# Reading a nanobody interface with a YchJ-like protein

The target was the YchJ-like middle NTF2-like domain-containing protein from Synechococcales.

Target sequence, possibly a single domain of the protein: MPGGFAQDSGPCPCGGGEYSRCCGPLHRQERRAETAEQLMRSRYSAFAKGEVDYLLQTHEPTESRRALRQACRQTRWLGLSILAVDGGGAADLEGTVRFEARHREGVLVETSLFQRRGGTLAGEWFYVRAIELNS

Starting nanobody, numbered sequentially rather than by an antibody scheme: EVQLLESGGGEVQPGGSLRLSCAASGFTFSDHNMSWYRQAPGKQREWVSEISQGGRTYYAESVKGRFTISRDNAKNTLYLQMSSLRAEDTAVYYCAKSAGFGFVIFFLHWGQGTLVTVKP

All structures and changes in binding described here were computed, and none was checked by experiment.

## CDR1 and CDR2

The first trial, H32Y/Y58E, was predicted to stabilize the complex. In the binder's CDR2, Y58 had only grazed target R129, whereas E58 formed a salt bridge with it, joining binder E50 on the same positive side chain. In CDR1, H32 had hydrogen-bonded to the backbone of target T62, while Y32 merely brushed target E63. Elsewhere, binder F103 gained packing against target M40, and binder F106 against target T75.

The added charge pair was a plausible source of the gain, although the two swaps were not separated. Both were carried forward, and this variant became the current lead.

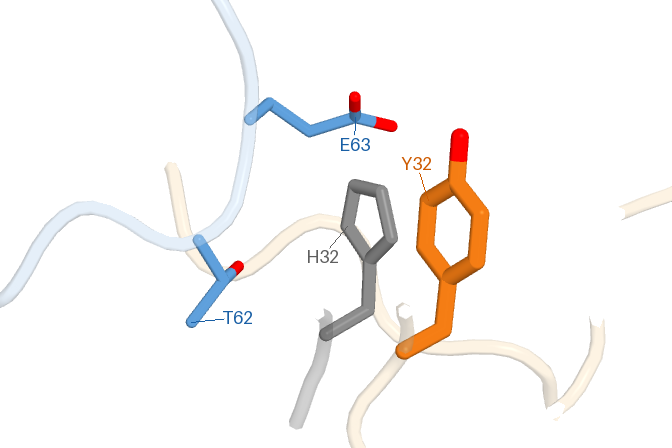
H32Y beside target T62 and E63, with the old side chain in gray, the new one in orange and target residues in blue. In every panel, a dashed line is a polar contact in that particular model; the text follows the consensus of the predictions, so the two can differ.

## The middle of CDR3

G102K was expected to hurt. Binder G102 had rested lightly against target R43, F47 and Y127, but the lysine instead skimmed target A71 and T75. Backbone hydrogen bonds from binder G100 to target H59 and from binder F101 to target R43 disappeared, as did the packing of binder F106 against target T75. A long, charged side chain probably could not take the glycine's place without disturbing its neighbors.

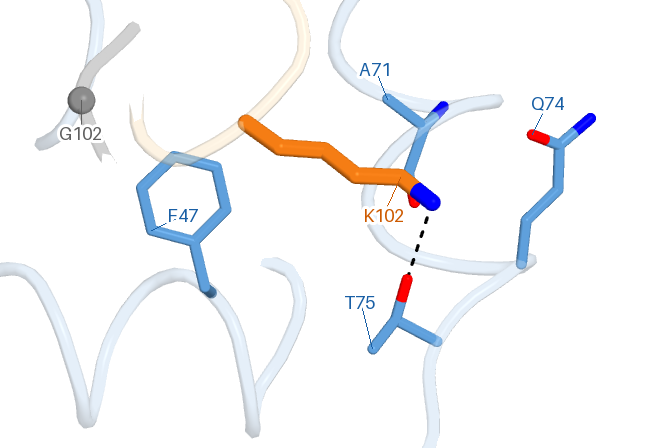
G102K with target F47, A71, Q74 and T75, the old binder superimposed on the new pose.

A99E was predicted to be tolerated, with no clear gain. Binder A99 had no consistent partner, and the glutamate made only glancing contact with H59 and T62 in a target loop. The new charge formed no salt bridge, which may be why it mattered so little. The current lead kept its alanine.

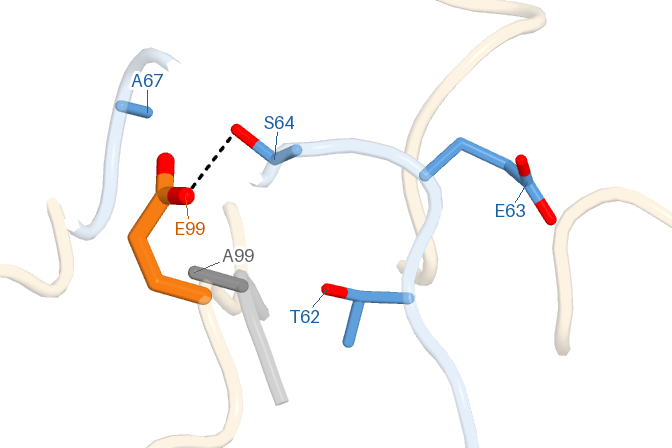
A99E near target T62, E63, S64 and A67.

With G102R/I105L, the modelled interface deteriorated. Binder I105 had scarcely reached target S135, whereas L105 settled against the hydrophobic target residues L108 and L133. Binder R102, like the glycine before it, made only light contacts, now with target F47, E110 and Y127. Meanwhile, binder K97 lost its salt bridge to target E63, binder F101 its backbone bond to target R43, and binder F107 its packing against target F47. These losses apparently outweighed the leucine's new contacts, though neither swap could be blamed alone.

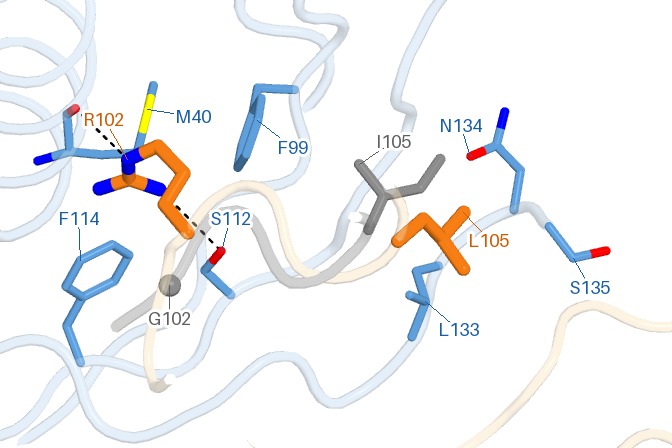
G102R/I105L with target M40, F99, S112, F114 and L133.

## CDR2 opposite target R129

E50Y was predicted to be severely damaging. Binder E50 had formed a salt bridge with R129 on a target strand, and a bulky, neutral tyrosine could not supply that charge. The variant could not be placed reliably on the target, so there were no new contacts to interpret. Loss of the charge pair was a reasonable explanation, and E50 stayed.

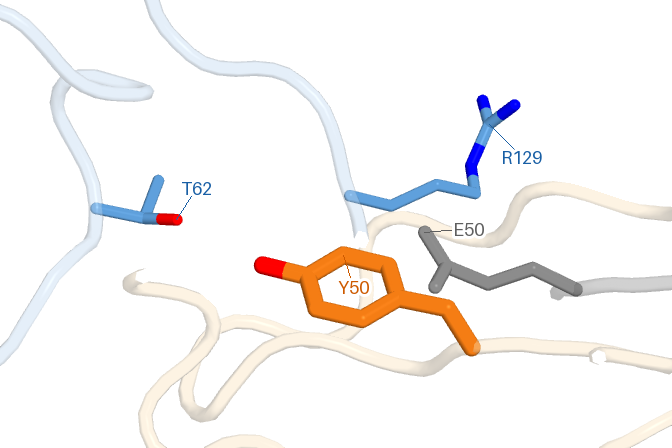
E50Y with target T62 and R129.

## The flanks and center of CDR3, with CDR2

The modelled interface improved with A99G/L108I. Unlike the alanine, binder G99 lightly touched the target loop at P61, T62 and E63. On the other flank of CDR3, binder L108 had grazed target L133, while I108 had no persistent contact. Such small changes did not explain the gain, although glycine may have let the loop bend more comfortably. Both swaps entered the current lead.

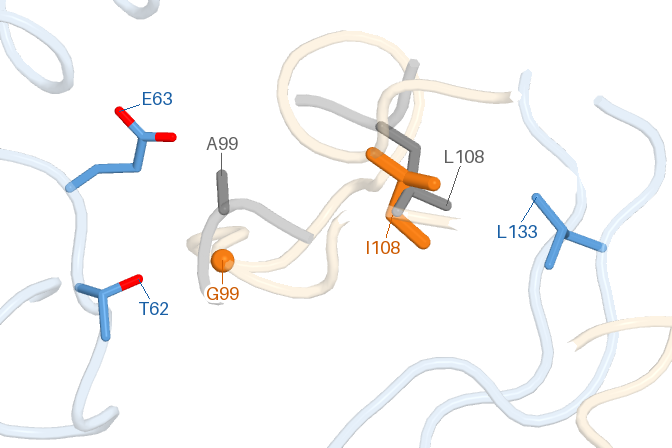
A99G/L108I with target T62, E63 and L133.

E58K/F103P was predicted to destabilize the complex greatly, and no dependable bound arrangement emerged. In the current lead, binder E58 paired with target R129, and binder F103 sat in a largely hydrophobic pocket formed by target M40, R43, Y44, F47, W77, F99 and L108. Lysine reversed the charge facing the arginine, while proline removed the aromatic ring and constrained the backbone. Either change could have been costly, and neither was kept.

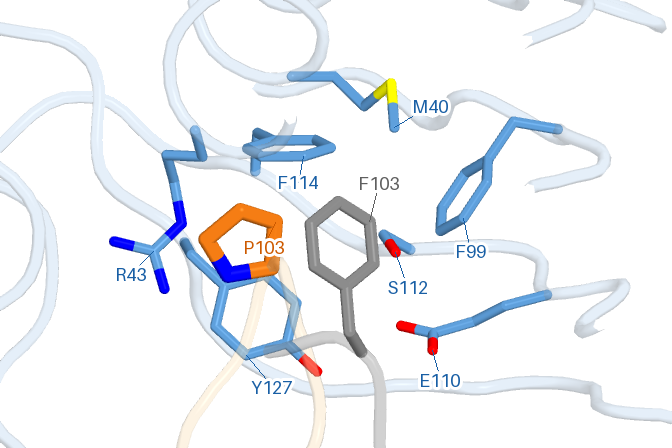
F103P with target M40, R43, F99 and Y127, the variant superimposed on the earlier design's pose.

V104F left the modelled interface about as good as before. Binder V104 had lain against target E110, A130 and L133, with a backbone hydrogen bond to that glutamate. The phenylalanine instead met the aromatic target residues F47 and W77, and binder G102 gained a backbone bond to target Y127. One set of contacts seemed to have been traded for another of similar worth, and valine remained.

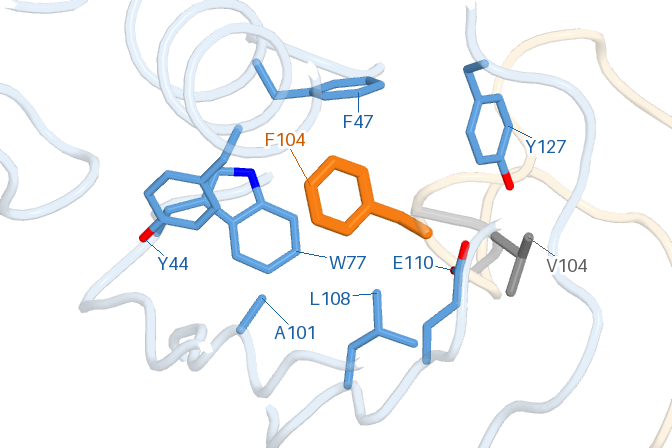
V104F among target Y44, F47, W77, L108 and E110.

G99R/F103E was expected to hurt badly. The binder shifted on the target, and E103 made none of the phenylalanine's pocket contacts, only brushing target H59 and E63. Binder R99 stayed in light contact, now with target H59, T62, Y127, V128 and A130. The backbone bonds of binder G100 and F101 to target H59 and R43 were lost. Binder N33 gained packing against target T62, and binder E46 moved away from the like-charged target E132, but these did not compensate. A carboxylate was probably a poor match for the pocket, though the arginine may also have contributed.

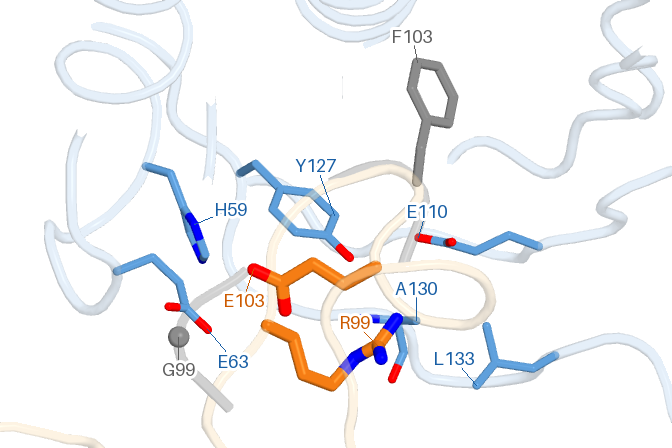
G99R/F103E with target H59, E63, E110 and Y127, the old binder superimposed on the new pose.

The next trial, G99R/G102H, was predicted to be damaging. Both glycines had made only light contact, whereas binder R99 pressed against target E63, and binder H102 lodged among target M40, R43, F47, F114 and Y127, hydrogen-bonding to R43. Binder F103 lost its own packing against that arginine. The richer contacts did not account for the poorer prediction. Crowding or the loss of glycine's backbone freedom might have, and both glycines were retained.

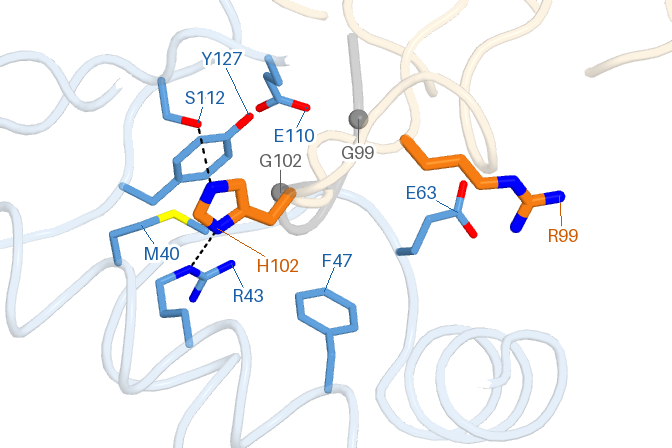
G99R/G102H with target M40, R43, F47, E63 and Y127.

## The target loop from H59 to E63

G100N was predicted to destabilize the complex. Binder G100 had made a backbone hydrogen bond to target H59, and N100 made the same bond, so the contacts left the result unexplained. The loop may have favored a shape or a close approach that came more easily without a side chain.

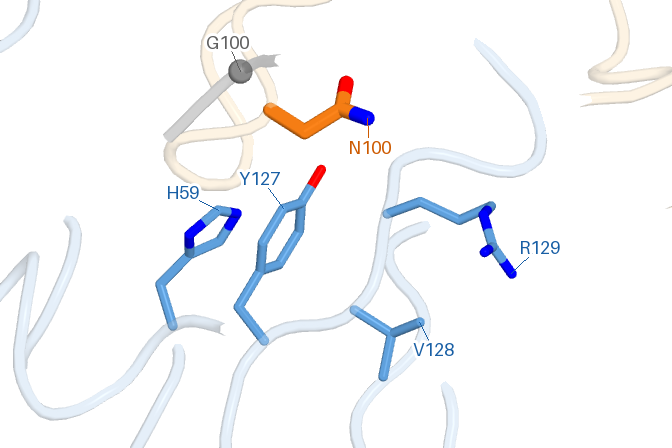
G100N beside target H59, Y127, V128 and R129.

Y32R was expected to neither help nor hurt. Binder Y32, which by now leaned against target T62, gave way to an arginine that hydrogen-bonded to that residue's backbone and formed a salt bridge with target E63. Binder F107 also gained packing against E63. The cost of stripping water from charged groups and ordering a flexible side chain may have cancelled the benefit. Tyrosine stayed in the current lead.

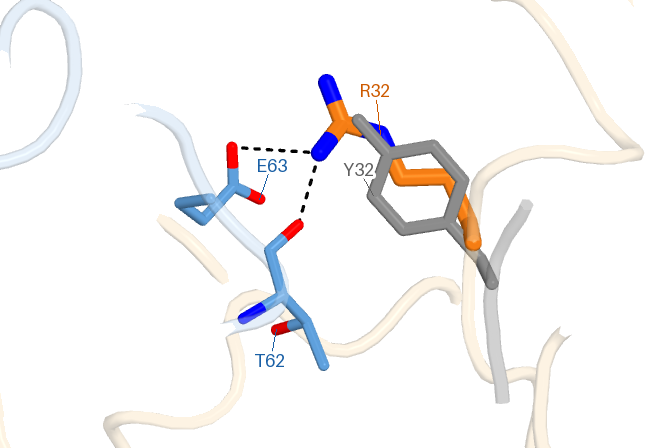
Y32R beside target T62 and E63.

## CDR3 and the target's aromatic pocket

G102S/F103L was predicted to be tolerated but no better, and was not adopted. Binder L103 kept contact with target Y44, F47 and W77, without the phenylalanine's reach to target M40, R43, F99 and L108. Binder S102 made only slight contact, as the glycine had, here with target E110 and Y127. The backbone of binder F101 switched its hydrogen bond from target R43 to Y127, and binder V104 lost its bond to target E110. In this pairing, a smaller hydrophobic residue apparently served the pocket adequately.

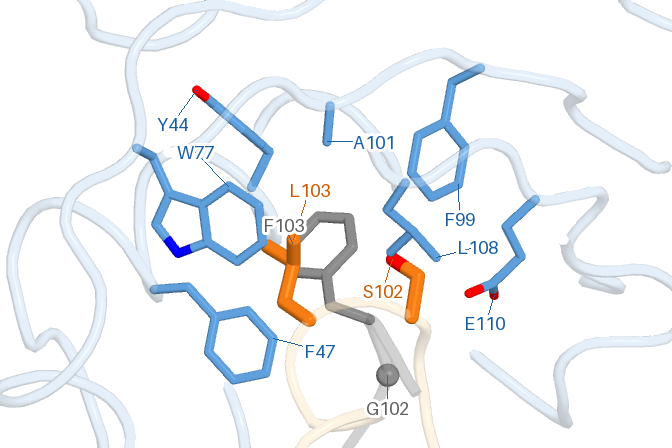
G102S/F103L with target Y44, F47, W77, F99 and E110.

I105G was predicted to be advantageous. Binder I105 had no lasting contact in the current lead, whereas G105 formed a backbone hydrogen bond to target E110. Binder V104 gave up its own bond to that glutamate and nestled against target F47 and W77. Removing a branched side chain plausibly let the loop keep a polar contact while bringing valine onto the aromatic surface. This swap, which came alone and so earned the credit, joined the current lead.

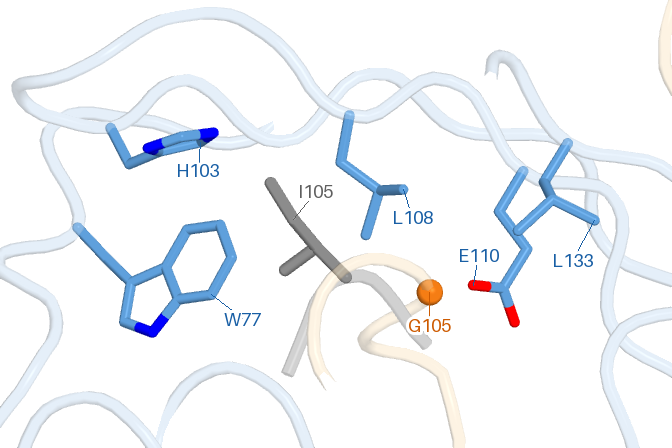
I105G with target W77, H103, L108, E110 and L133.

With F103E alone, the modelled interface deteriorated sharply. Binder F103 had been surrounded by target M40, Y44, F47, W77, F99 and L108, with its backbone bonded to target Y127. The glutamate instead formed a salt bridge with target R43 and sat near the like-charged target E63. Binder F101 lost packing against target A67, and the disturbance reached the framework, where Q44 lost its bond to the backbone of target V109 and R45 its packing against target S135. A salt bridge seemed a poor exchange for burying an aromatic ring.

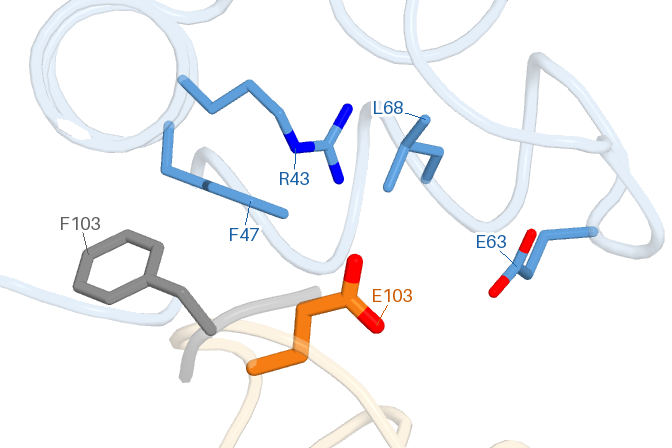
F103E with target R43, F47, E63 and L68, the old binder superimposed on the new pose.

G102S/F107M was predicted to be roughly neutral. Where glycine had only grazed the target, binder S102 fitted against target Y127 and made a backbone hydrogen bond to it. Binder M107 lay against A71 on a target helix, just as F107 had. A small residue at the first position and a hydrophobic one at the second appeared sufficient, and the current lead was unchanged.

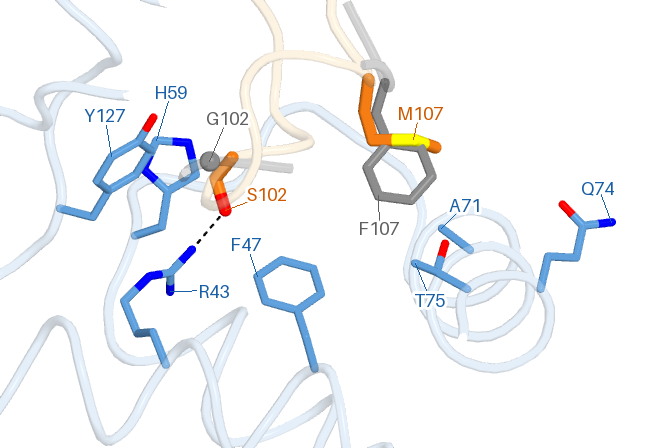
G102S/F107M with target R43, F47, H59, A71 and Y127.

G102H/F106E was expected to hurt a great deal. Binder G102 had lightly touched target R43, F47, H59 and Y127, and binder F106 had brushed target T75, but neither replacement found a regular partner. Between them, binder V104 lost its packing against target F47 and W77, and binder G105 its bond to target E110. The pair seemed to undo the arrangement that came with I105G, though each swap's share was unclear.

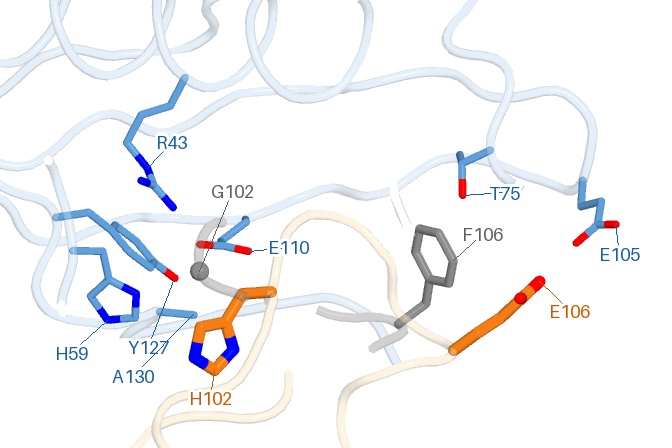
G102H/F106E with target R43, H59, T75, E110 and Y127.

S98M/F103L was predicted to destabilize the complex. Binder M98 merely skimmed target T62, as the serine had. Binder L103 contacted target Y44, F47 and F99, but lacked the phenylalanine's packing against target M40, W77 and L108 and its backbone bond to target Y127. Also lost were the contacts of binder Y37 with target L133, binder F101 with target A67, and binder G105 with target E110. Since leucine had been tolerated alongside G102S, the decline could have reflected the methionine, the absence of that serine, or the loop's arrangement after I105G.

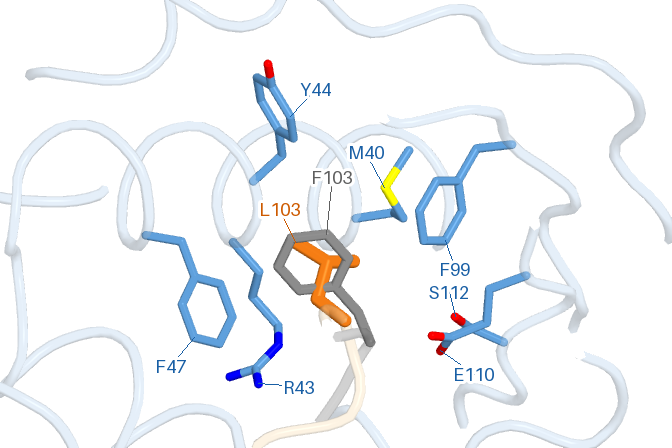
F103L with target M40, R43, Y44, F47 and F99.

## The whole interface

The best design of the series carried H32Y/Y58E/A99G/I105G/L108I. Together, these swaps were predicted to stabilize the complex greatly relative to the start, and the interface was modelled with confidence.

Final nanobody sequence: EVQLLESGGGEVQPGGSLRLSCAASGFTFSDYNMSWYRQAPGKQREWVSEISQGGRTEYAESVKGRFTISRDNAKNTLYLQMSSLRAEDTAVYYCAKSGGFGFVGFFIHWGQGTLVTVKP

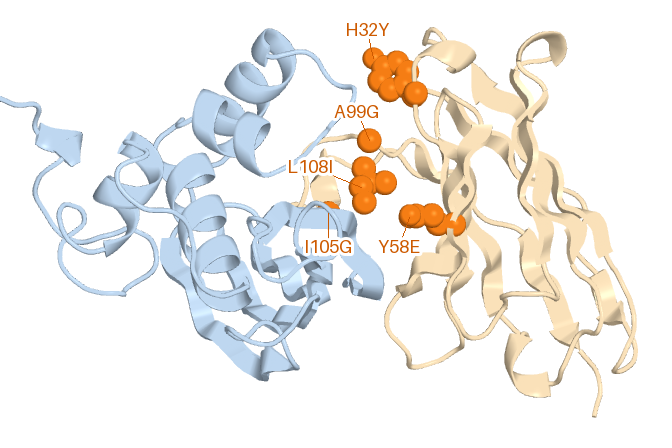
The whole final complex, with the target in pale blue, the binder in pale orange and side chains that differ from the start as orange spheres.

The predictions favored a hydrophobic CDR3 centered on binder F103, in the pocket lined by target M40, Y44, F47, W77, F99 and L108. Binder F101, V104 and F107 extended that surface across target F47, W77 and the helix bearing A71. Phenylalanine was tolerated at binder position 104, as were methionine at 107 and leucine at 103 when each accompanied G102S. Around these anchors, the models preferred small residues: glycine at 100 and 105, and glycine or serine at 102.

Outside the pocket, the favored design set acidic binder residues E50 and E58 against target R129, and basic K97 against target E63. Framework residues Y37, Q39, Q44, R45 and W47 lay along the target's C-terminal stretch from A130 to S135, although no trial varied them. The predictions argued against glutamate at binder position 103, against trading the acid at 50 for tyrosine, and against large side chains at 102, where every variant carrying one fared worse, even when it added contacts.